# Editing a minibinder against the SCAF4 CID domain

The target was the CID domain of human SR-related and CTD-associated factor 4 (SCAF4).

Target sequence: MDAVNAFNQELFSLMDMKPPISRAKMILITKAAIKAIKLYKHVVQIVEKFIKKCKPEYKVPGLYVIDSIVRQSRHQFGTDKDVFGPRFSKNITATFQYLYLCPSEDKSKIVRVLNLWQKNGVFKIEIIQPLLDMAAGTS

Starting binder sequence: MLLTVEDWEKVKALLREAQAASGVEGEAQRFLNKKLKEALKAYAENPTPETAKKVLDNIEHIESWGYYE

A model of the two together, with the target as the first chain:
């Protein structure tokens, strides 16, 4: 529980910073998530809450947090042992509905991450394609 | 394939950068380099294409963090 509280504090401190968020900050948020892996369901829930509640300028940083956690977990534990990717996918459609409340100029950054996820097999096309289609409907 | 001179130059640059960094920057870089250091130890103990590939995979992973910029 202490590790989950530390993650929550690290993540929500993003709102005291102006985007773009520094590389070091992204790494330390990810470190805190990995440290809390025994409670990965709480970690994912906290990220989903952040994305739901944050101002538009933090939507892309929130997506980058998802991406960095999943990519670090896949690298560190193996793609078949990563618990974060599968857990994020449970509510991914709702999460992307909030992510697309980003500024219109940030929409392409969301699409770029989805294309990288497809290319690298992070999520199946059946999950990715509806999220890409959503971008066309949010103008 | 074993590590090339170019691969070693990348490793040295990453490790020097982390050693020189202080505060939160140093903490962040040491976190990212942890698996690289493990892979380097495994390679030094048993230099094979497989252990070399793990070193190269770690270099690529660390460099991929620049994609958020």

Every structure and every effect on binding described here was computed, not measured.

## The aromatic core and its rim

Round 1 changed binder Phe31 to Trp, Asp57 to Leu and Tyr68 to Glu. Phe31 had rested on target Ile27, Lys31 and Gln72, and Asp57 had grazed target His75. Tyr68 had lain against target Tyr64, hydrogen bonding to Asp67, Arg71 and the Ser68 backbone. In short, binding was predicted to worsen, and the starting sequence remained the working design. Trp31 added target Thr30 and Ile34, Leu57 stayed peripheral, and Glu68 traded the tyrosine's contacts for a salt bridge with target Arg112. Losing that ring may have hurt, but the edits were not separated.

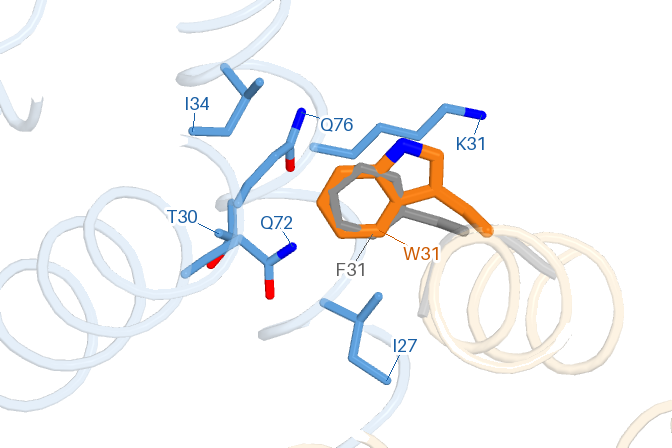
Binder Phe31 to Trp near target Ile27, Thr30, Lys31, Ile34 and Gln72, with the old side chain gray, the new one orange and the target's residues blue. Throughout, dashed lines are the polar contacts of just the one model drawn; the text counts only contacts that most of the models share.

Round 2 changed Lys35 to Phe in the binder's second helix, where the lysine had only brushed target His75 and Gln76. Relative to the working design, this strengthened the predicted association, and it was kept. Phe35 settled against target Gln76, probably covering that surface better than a mobile, charged side chain could.

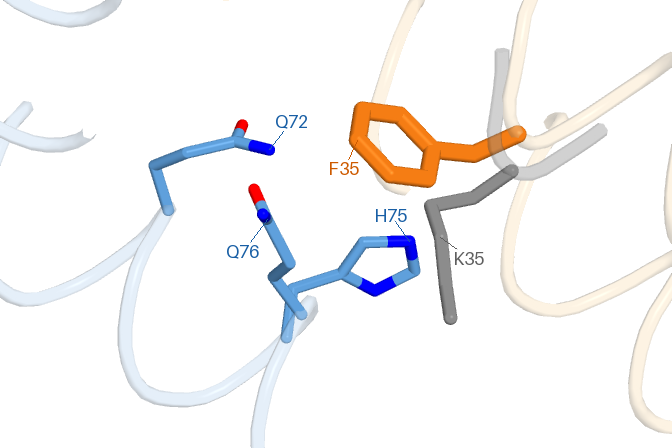
Binder Lys35 to Phe beside target Gln72, His75 and Gln76.

## Around target Arg71, Gln72 and His75

Round 3 changed His61 to Asn in the binder's third helix. The histidine had leaned on target Gln72 and His75 and hydrogen bonded to the former. The variant was predicted to bind about as tightly as the working design and was not adopted. Asn61 retained the hydrogen bond and the His75 contact, suggesting that a small amide could do the ring's job.

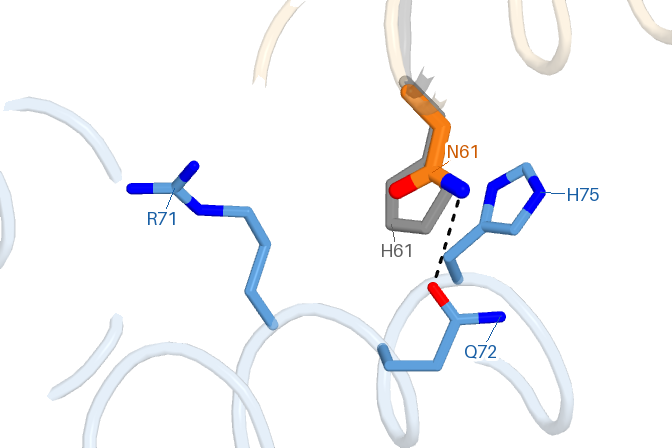
Binder His61 to Asn beside target Arg71, Gln72 and His75.

Round 4 changed binder His61 to Tyr, Ser64 to Trp and Tyr68 to His. His61 had hydrogen bonded to target Gln72 and Ser64 to target Arg71, while Tyr68 had sat among target Met26, Tyr64, Asp67, Ser68 and Arg71. Computed binding strength shrank sharply, and the edits were dropped. Tyr61 kept its bond, but Trp64 held target Arg71 through its backbone, and His68 moved to target Arg23. The bulky tryptophan and the vacated tyrosine site may together have unseated this end of the helix.

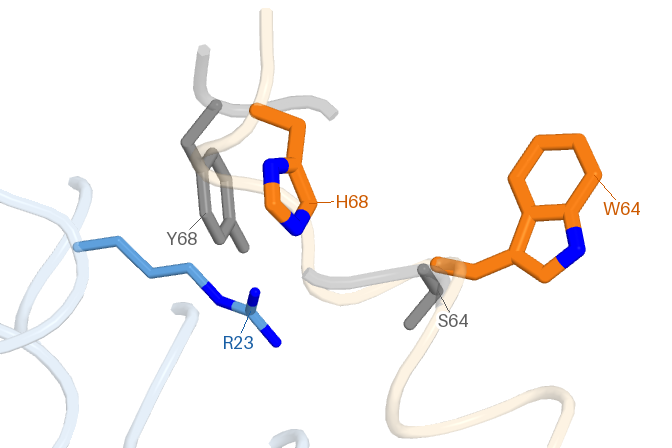
Binder Tyr68 to His and Ser64 to Trp with target Arg23, the old binder laid onto the new pose.

Round 5 changed binder Ser64 to Glu, replacing the hydrogen bond partner of target Arg71. The upshot was weaker predicted binding, so the serine stayed. Glu64 did form a salt bridge with that arginine, though the backbone of binder Ile62 lost a hydrogen bond to target Arg23. Perhaps the ion pair did not repay the cost of ordering and desolvating a longer, charged side chain.

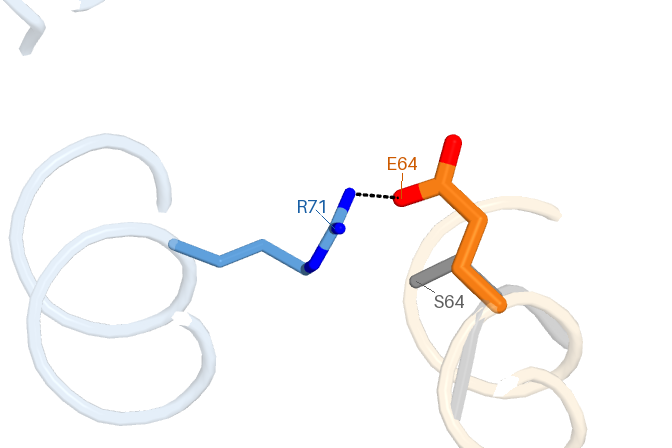
Binder Ser64 to Glu beside target Arg71.

Round 6 changed binder Glu27 to Tyr, His61 to Tyr and Ser64 to Glu. Glu27 had touched target Leu28 and formed a salt bridge with target Lys31; the other two had bonded to target Gln72 and Arg71, respectively. Against the working design, the modelled association weakened greatly, and nothing was kept. Tyr27 replaced the salt bridge with a hydrogen bond, Tyr61 spread across target Arg71, Gln72 and His75, and Glu64 again paired with the arginine. The loss exceeded that from Glu64 alone, so one or both tyrosines probably contributed.

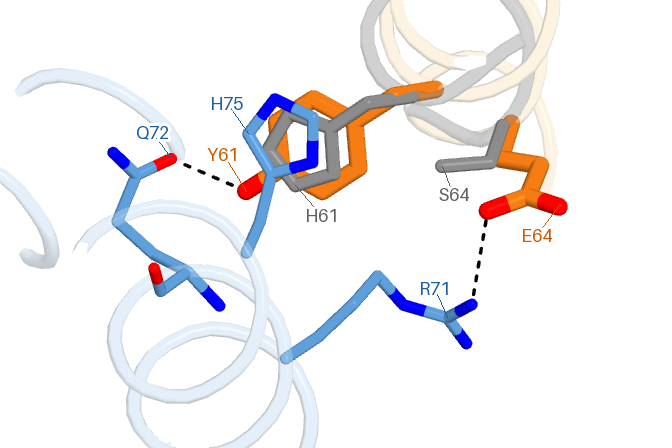
Binder His61 to Tyr and Ser64 to Glu beside target Arg71, Gln72 and His75.

Round 7 changed binder Phe35 to Met, where the ring had rested on target Gln76. This variant was expected to bind about as tightly as the working design, and Phe35 stayed. Met35 reached both target His75 and Gln76, so the position seemed to need nonpolar bulk, aromatic or not.

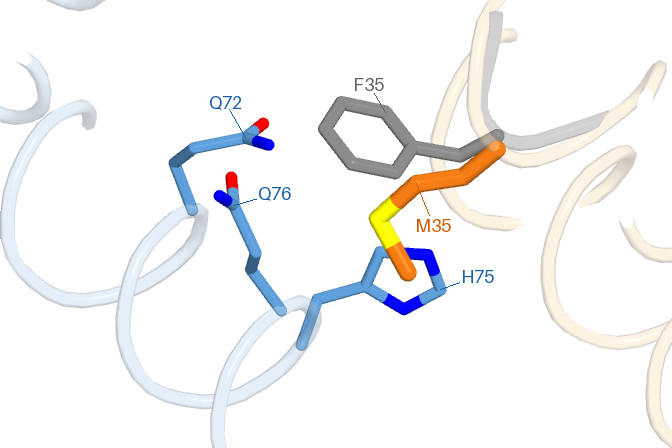
Binder Phe35 to Met beside target Gln72, His75 and Gln76.

## Along target Met26, Ile27 and Leu28

Round 8 changed binder Tyr68 to Phe. The tyrosine had contacted target Met26 and Tyr64 and hydrogen bonded to target Asp67, Arg71 and the Ser68 backbone. Predicted binding strength held steady, and Tyr68 was retained. Phe68 kept only the Met26 and Tyr64 contacts, while binder Tyr67 left target Arg112 and Leu116 to engage Asp67 and Arg71. Either the ring mattered more than its hydroxyl, or the neighbouring tyrosine compensated.

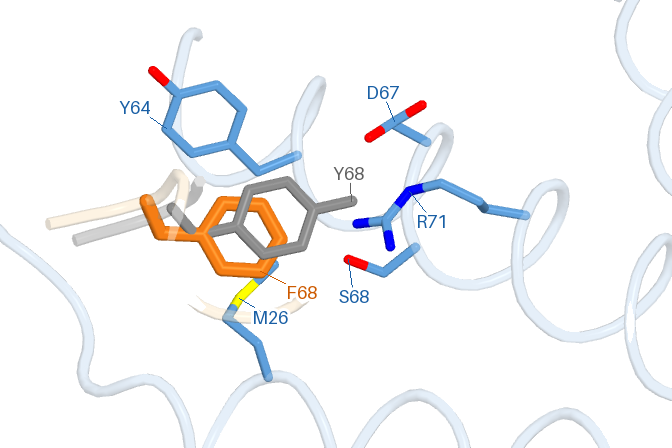
Binder Tyr68 to Phe among target Met26, Tyr64, Asp67, Ser68 and Arg71.

Round 9 changed binder Val24 to Trp, Phe31 to Thr and Trp65 to Asn. Val24 had touched target Leu28, Phe31 had met target Lys31 and Gln72, and Trp65 had spanned target Arg23, Met26, Ile27, Thr30 and Ser68. The prediction was far worse binding, and the edits were discarded. The binder could no longer be placed reliably on the target. Replacing two central aromatics with small polar residues plausibly removed the core, although Trp24 could also have interfered.

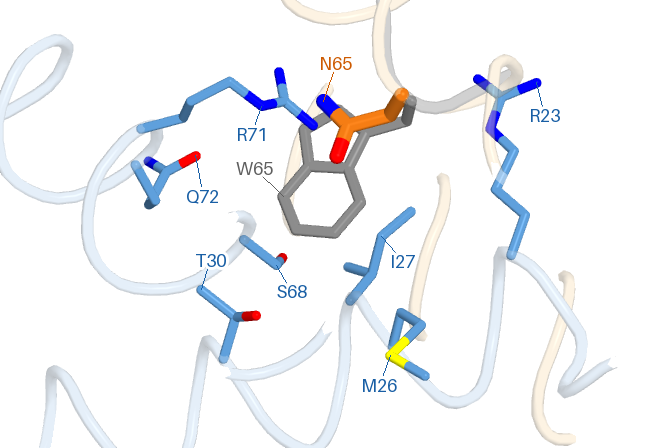
Binder Trp65 to Asn with target Arg23, Met26, Ile27, Thr30 and Ser68.

Round 10 changed binder Val24 to Glu, His61 to Asn and Glu69 to Gln. Val24 had lain on target Leu28, His61 on target Gln72 and His75, and the terminal Glu69 on target Arg23. Together the edits strengthened the computed association, and all three entered the working design. Glu24 kept the Leu28 contact despite approaching the like charge of target Glu10, Asn61 behaved as before, and Gln69 hydrogen bonded to the backbone of target Ile21. Since Asn61 alone had been neutral, the gain probably involved the other edits or the combination.

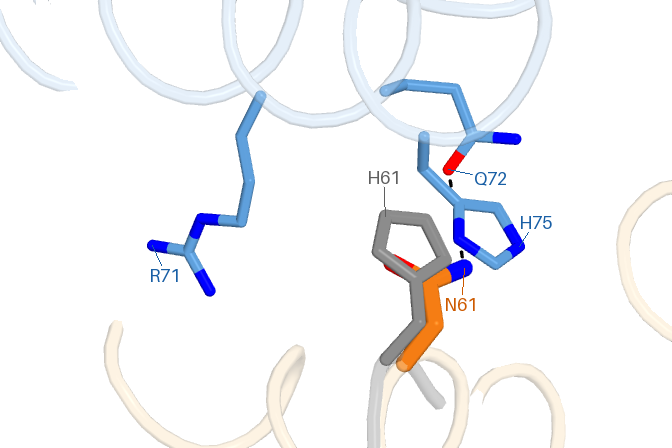
Binder His61 to Asn with target Arg71, Gln72 and His75.

Round 11 changed binder Glu24 to Tyr, removing the acid that sat on target Leu28 near Glu10. The variant was predicted to bind less tightly than the working design, so Glu24 stayed. Tyr24 hydrogen bonded to target Glu10 and Lys25 and covered target Ala24, Lys25 and Leu28. These contacts did not explain the decline, though binder Phe31 lost touch with target Ile27, hinting at a disturbed core.

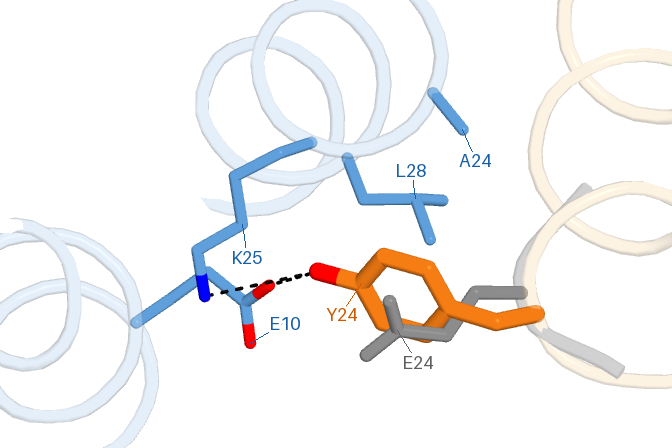
Binder Glu24 to Tyr beside target Glu10, Ala24, Lys25 and Leu28.

## The end of the binder's third helix

Round 12 changed binder Tyr67 to Phe, where the tyrosine had touched only target Leu116. Modelled binding strength grew slightly, and the edit was carried forward. Phe67 nestled among target Tyr64, Arg112, Val113 and Leu116. Without a hydroxyl to satisfy, the ring presumably fitted this largely nonpolar patch more easily.

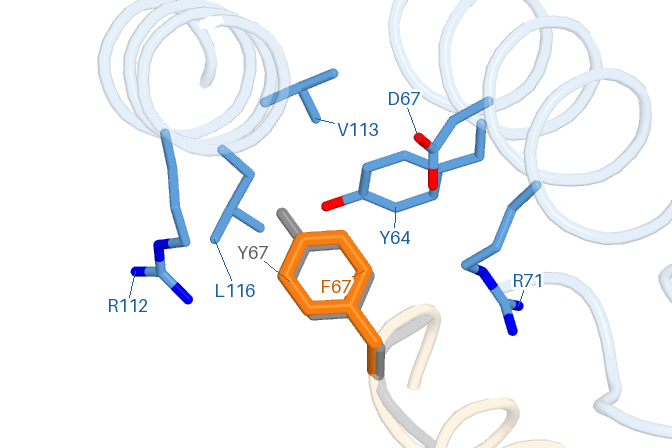
Binder Tyr67 to Phe among target Tyr64, Arg112, Val113 and Leu116.

Round 13 changed binder Phe31 to Trp, Asn33 to Phe and Phe67 to Leu. Phe31 had contacted target Ile27, Lys31 and Gln72, Asn33 had lacked a steady partner, and Phe67 had filled the patch just described. The result was poorer predicted binding, and the set was dropped. Trp31 again added target Thr30 and Ile34, and Phe33 found no lasting contact. Leu67 gained a backbone hydrogen bond to target Arg112 but lost target Tyr64 and Val113. Too little bulk at 67 or too much at 31 could have been responsible.

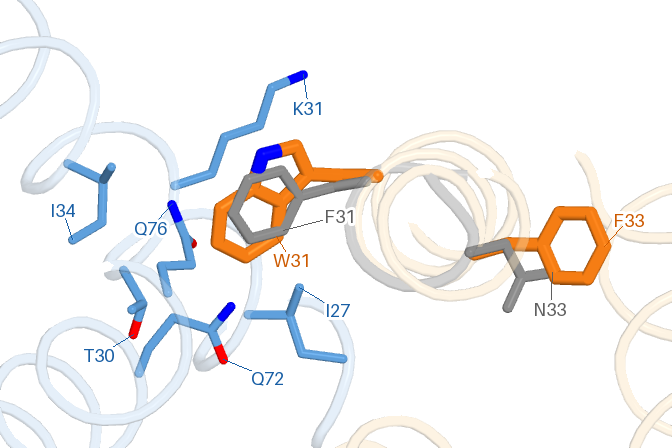
Binder Phe31 to Trp and Asn33 to Phe with target Ile27, Thr30, Lys31, Ile34 and Gln72.

Round 14 changed binder Gly66 to Glu, where the glycine had skimmed target Arg23. The predicted association was essentially unaltered, and the working design kept Gly66. Glu66 made no stable contact with the target, which probably explained the indifference.

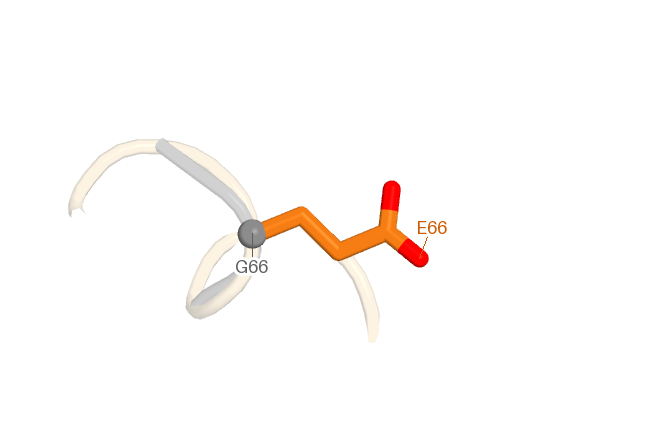
Binder Gly66 to Glu, with no target residue near enough to be drawn.

Round 15 changed binder Glu24 to Val, Asn61 to His and Phe67 to Tyr, restoring three starting residues. Glu24 had touched target Leu28, Asn61 target Gln72 and His75, and Phe67 the patch around target Val113. The variant was computed to bind less tightly than the working design and was set aside. Val24 and His61 resumed their original contacts, while Tyr67 hydrogen bonded to target Arg112 but missed target Tyr64. Binder Ile62 and Gln69 also let go of target Arg23, so several small losses may have added up.

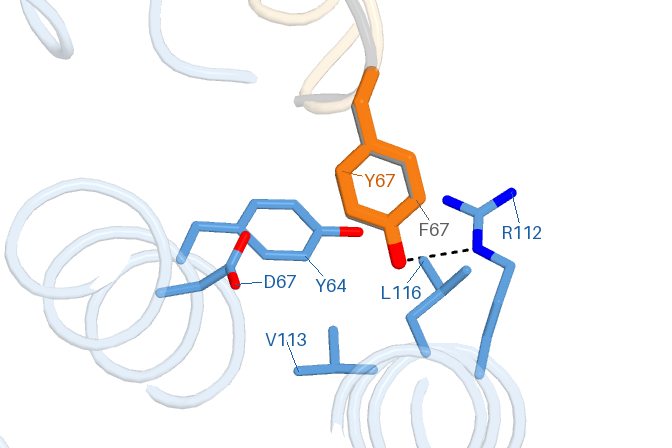
Binder Phe67 to Tyr among target Tyr64, Asp67, Arg112, Val113 and Leu116.

## The whole interface

The best design came from round 12 and was predicted to bind far better than the start, with a confidently modelled interface. It carried Val24 to Glu, Lys35 to Phe, His61 to Asn, Tyr67 to Phe and Glu69 to Gln.

Final binder sequence: MLLTVEDWEKVKALLREAQAASGEEGEAQRFLNKFLKEALKAYAENPTPETAKKVLDNIENIESWGFYQ

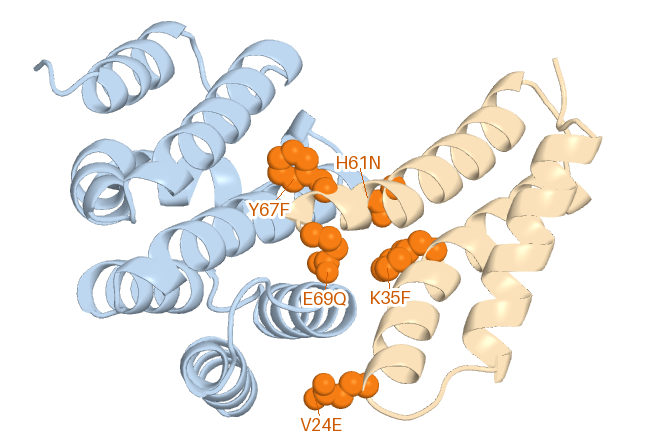
The final complex, with the target pale blue, the binder pale orange and side chains that differ from the start as orange spheres.

The predictions favored an aromatic core, with binder Phe31 and Trp65 around target Ile27, and Tyr or Phe at binder position 68 against target Met26 and Tyr64. Beside that core, they preferred Phe or Met at binder position 35 and, slightly, Phe over Tyr at 67. Binder Ser64 suited target Arg71, and either Asn or His at 61 suited target Gln72. Binder Glu24 and Gln69 were favored as a set with Asn61, and the best design retained the salt bridge from its Glu27 to target Lys31.

The clearest things to avoid in the binder were Glu at 64 and Tyr at 24, each of which made attractive contacts yet weakened predicted binding. Trp at 31 or 64, Tyr at 27 or 61, and smaller polar replacements for the core aromatics were also disfavored, though only in combination with other edits.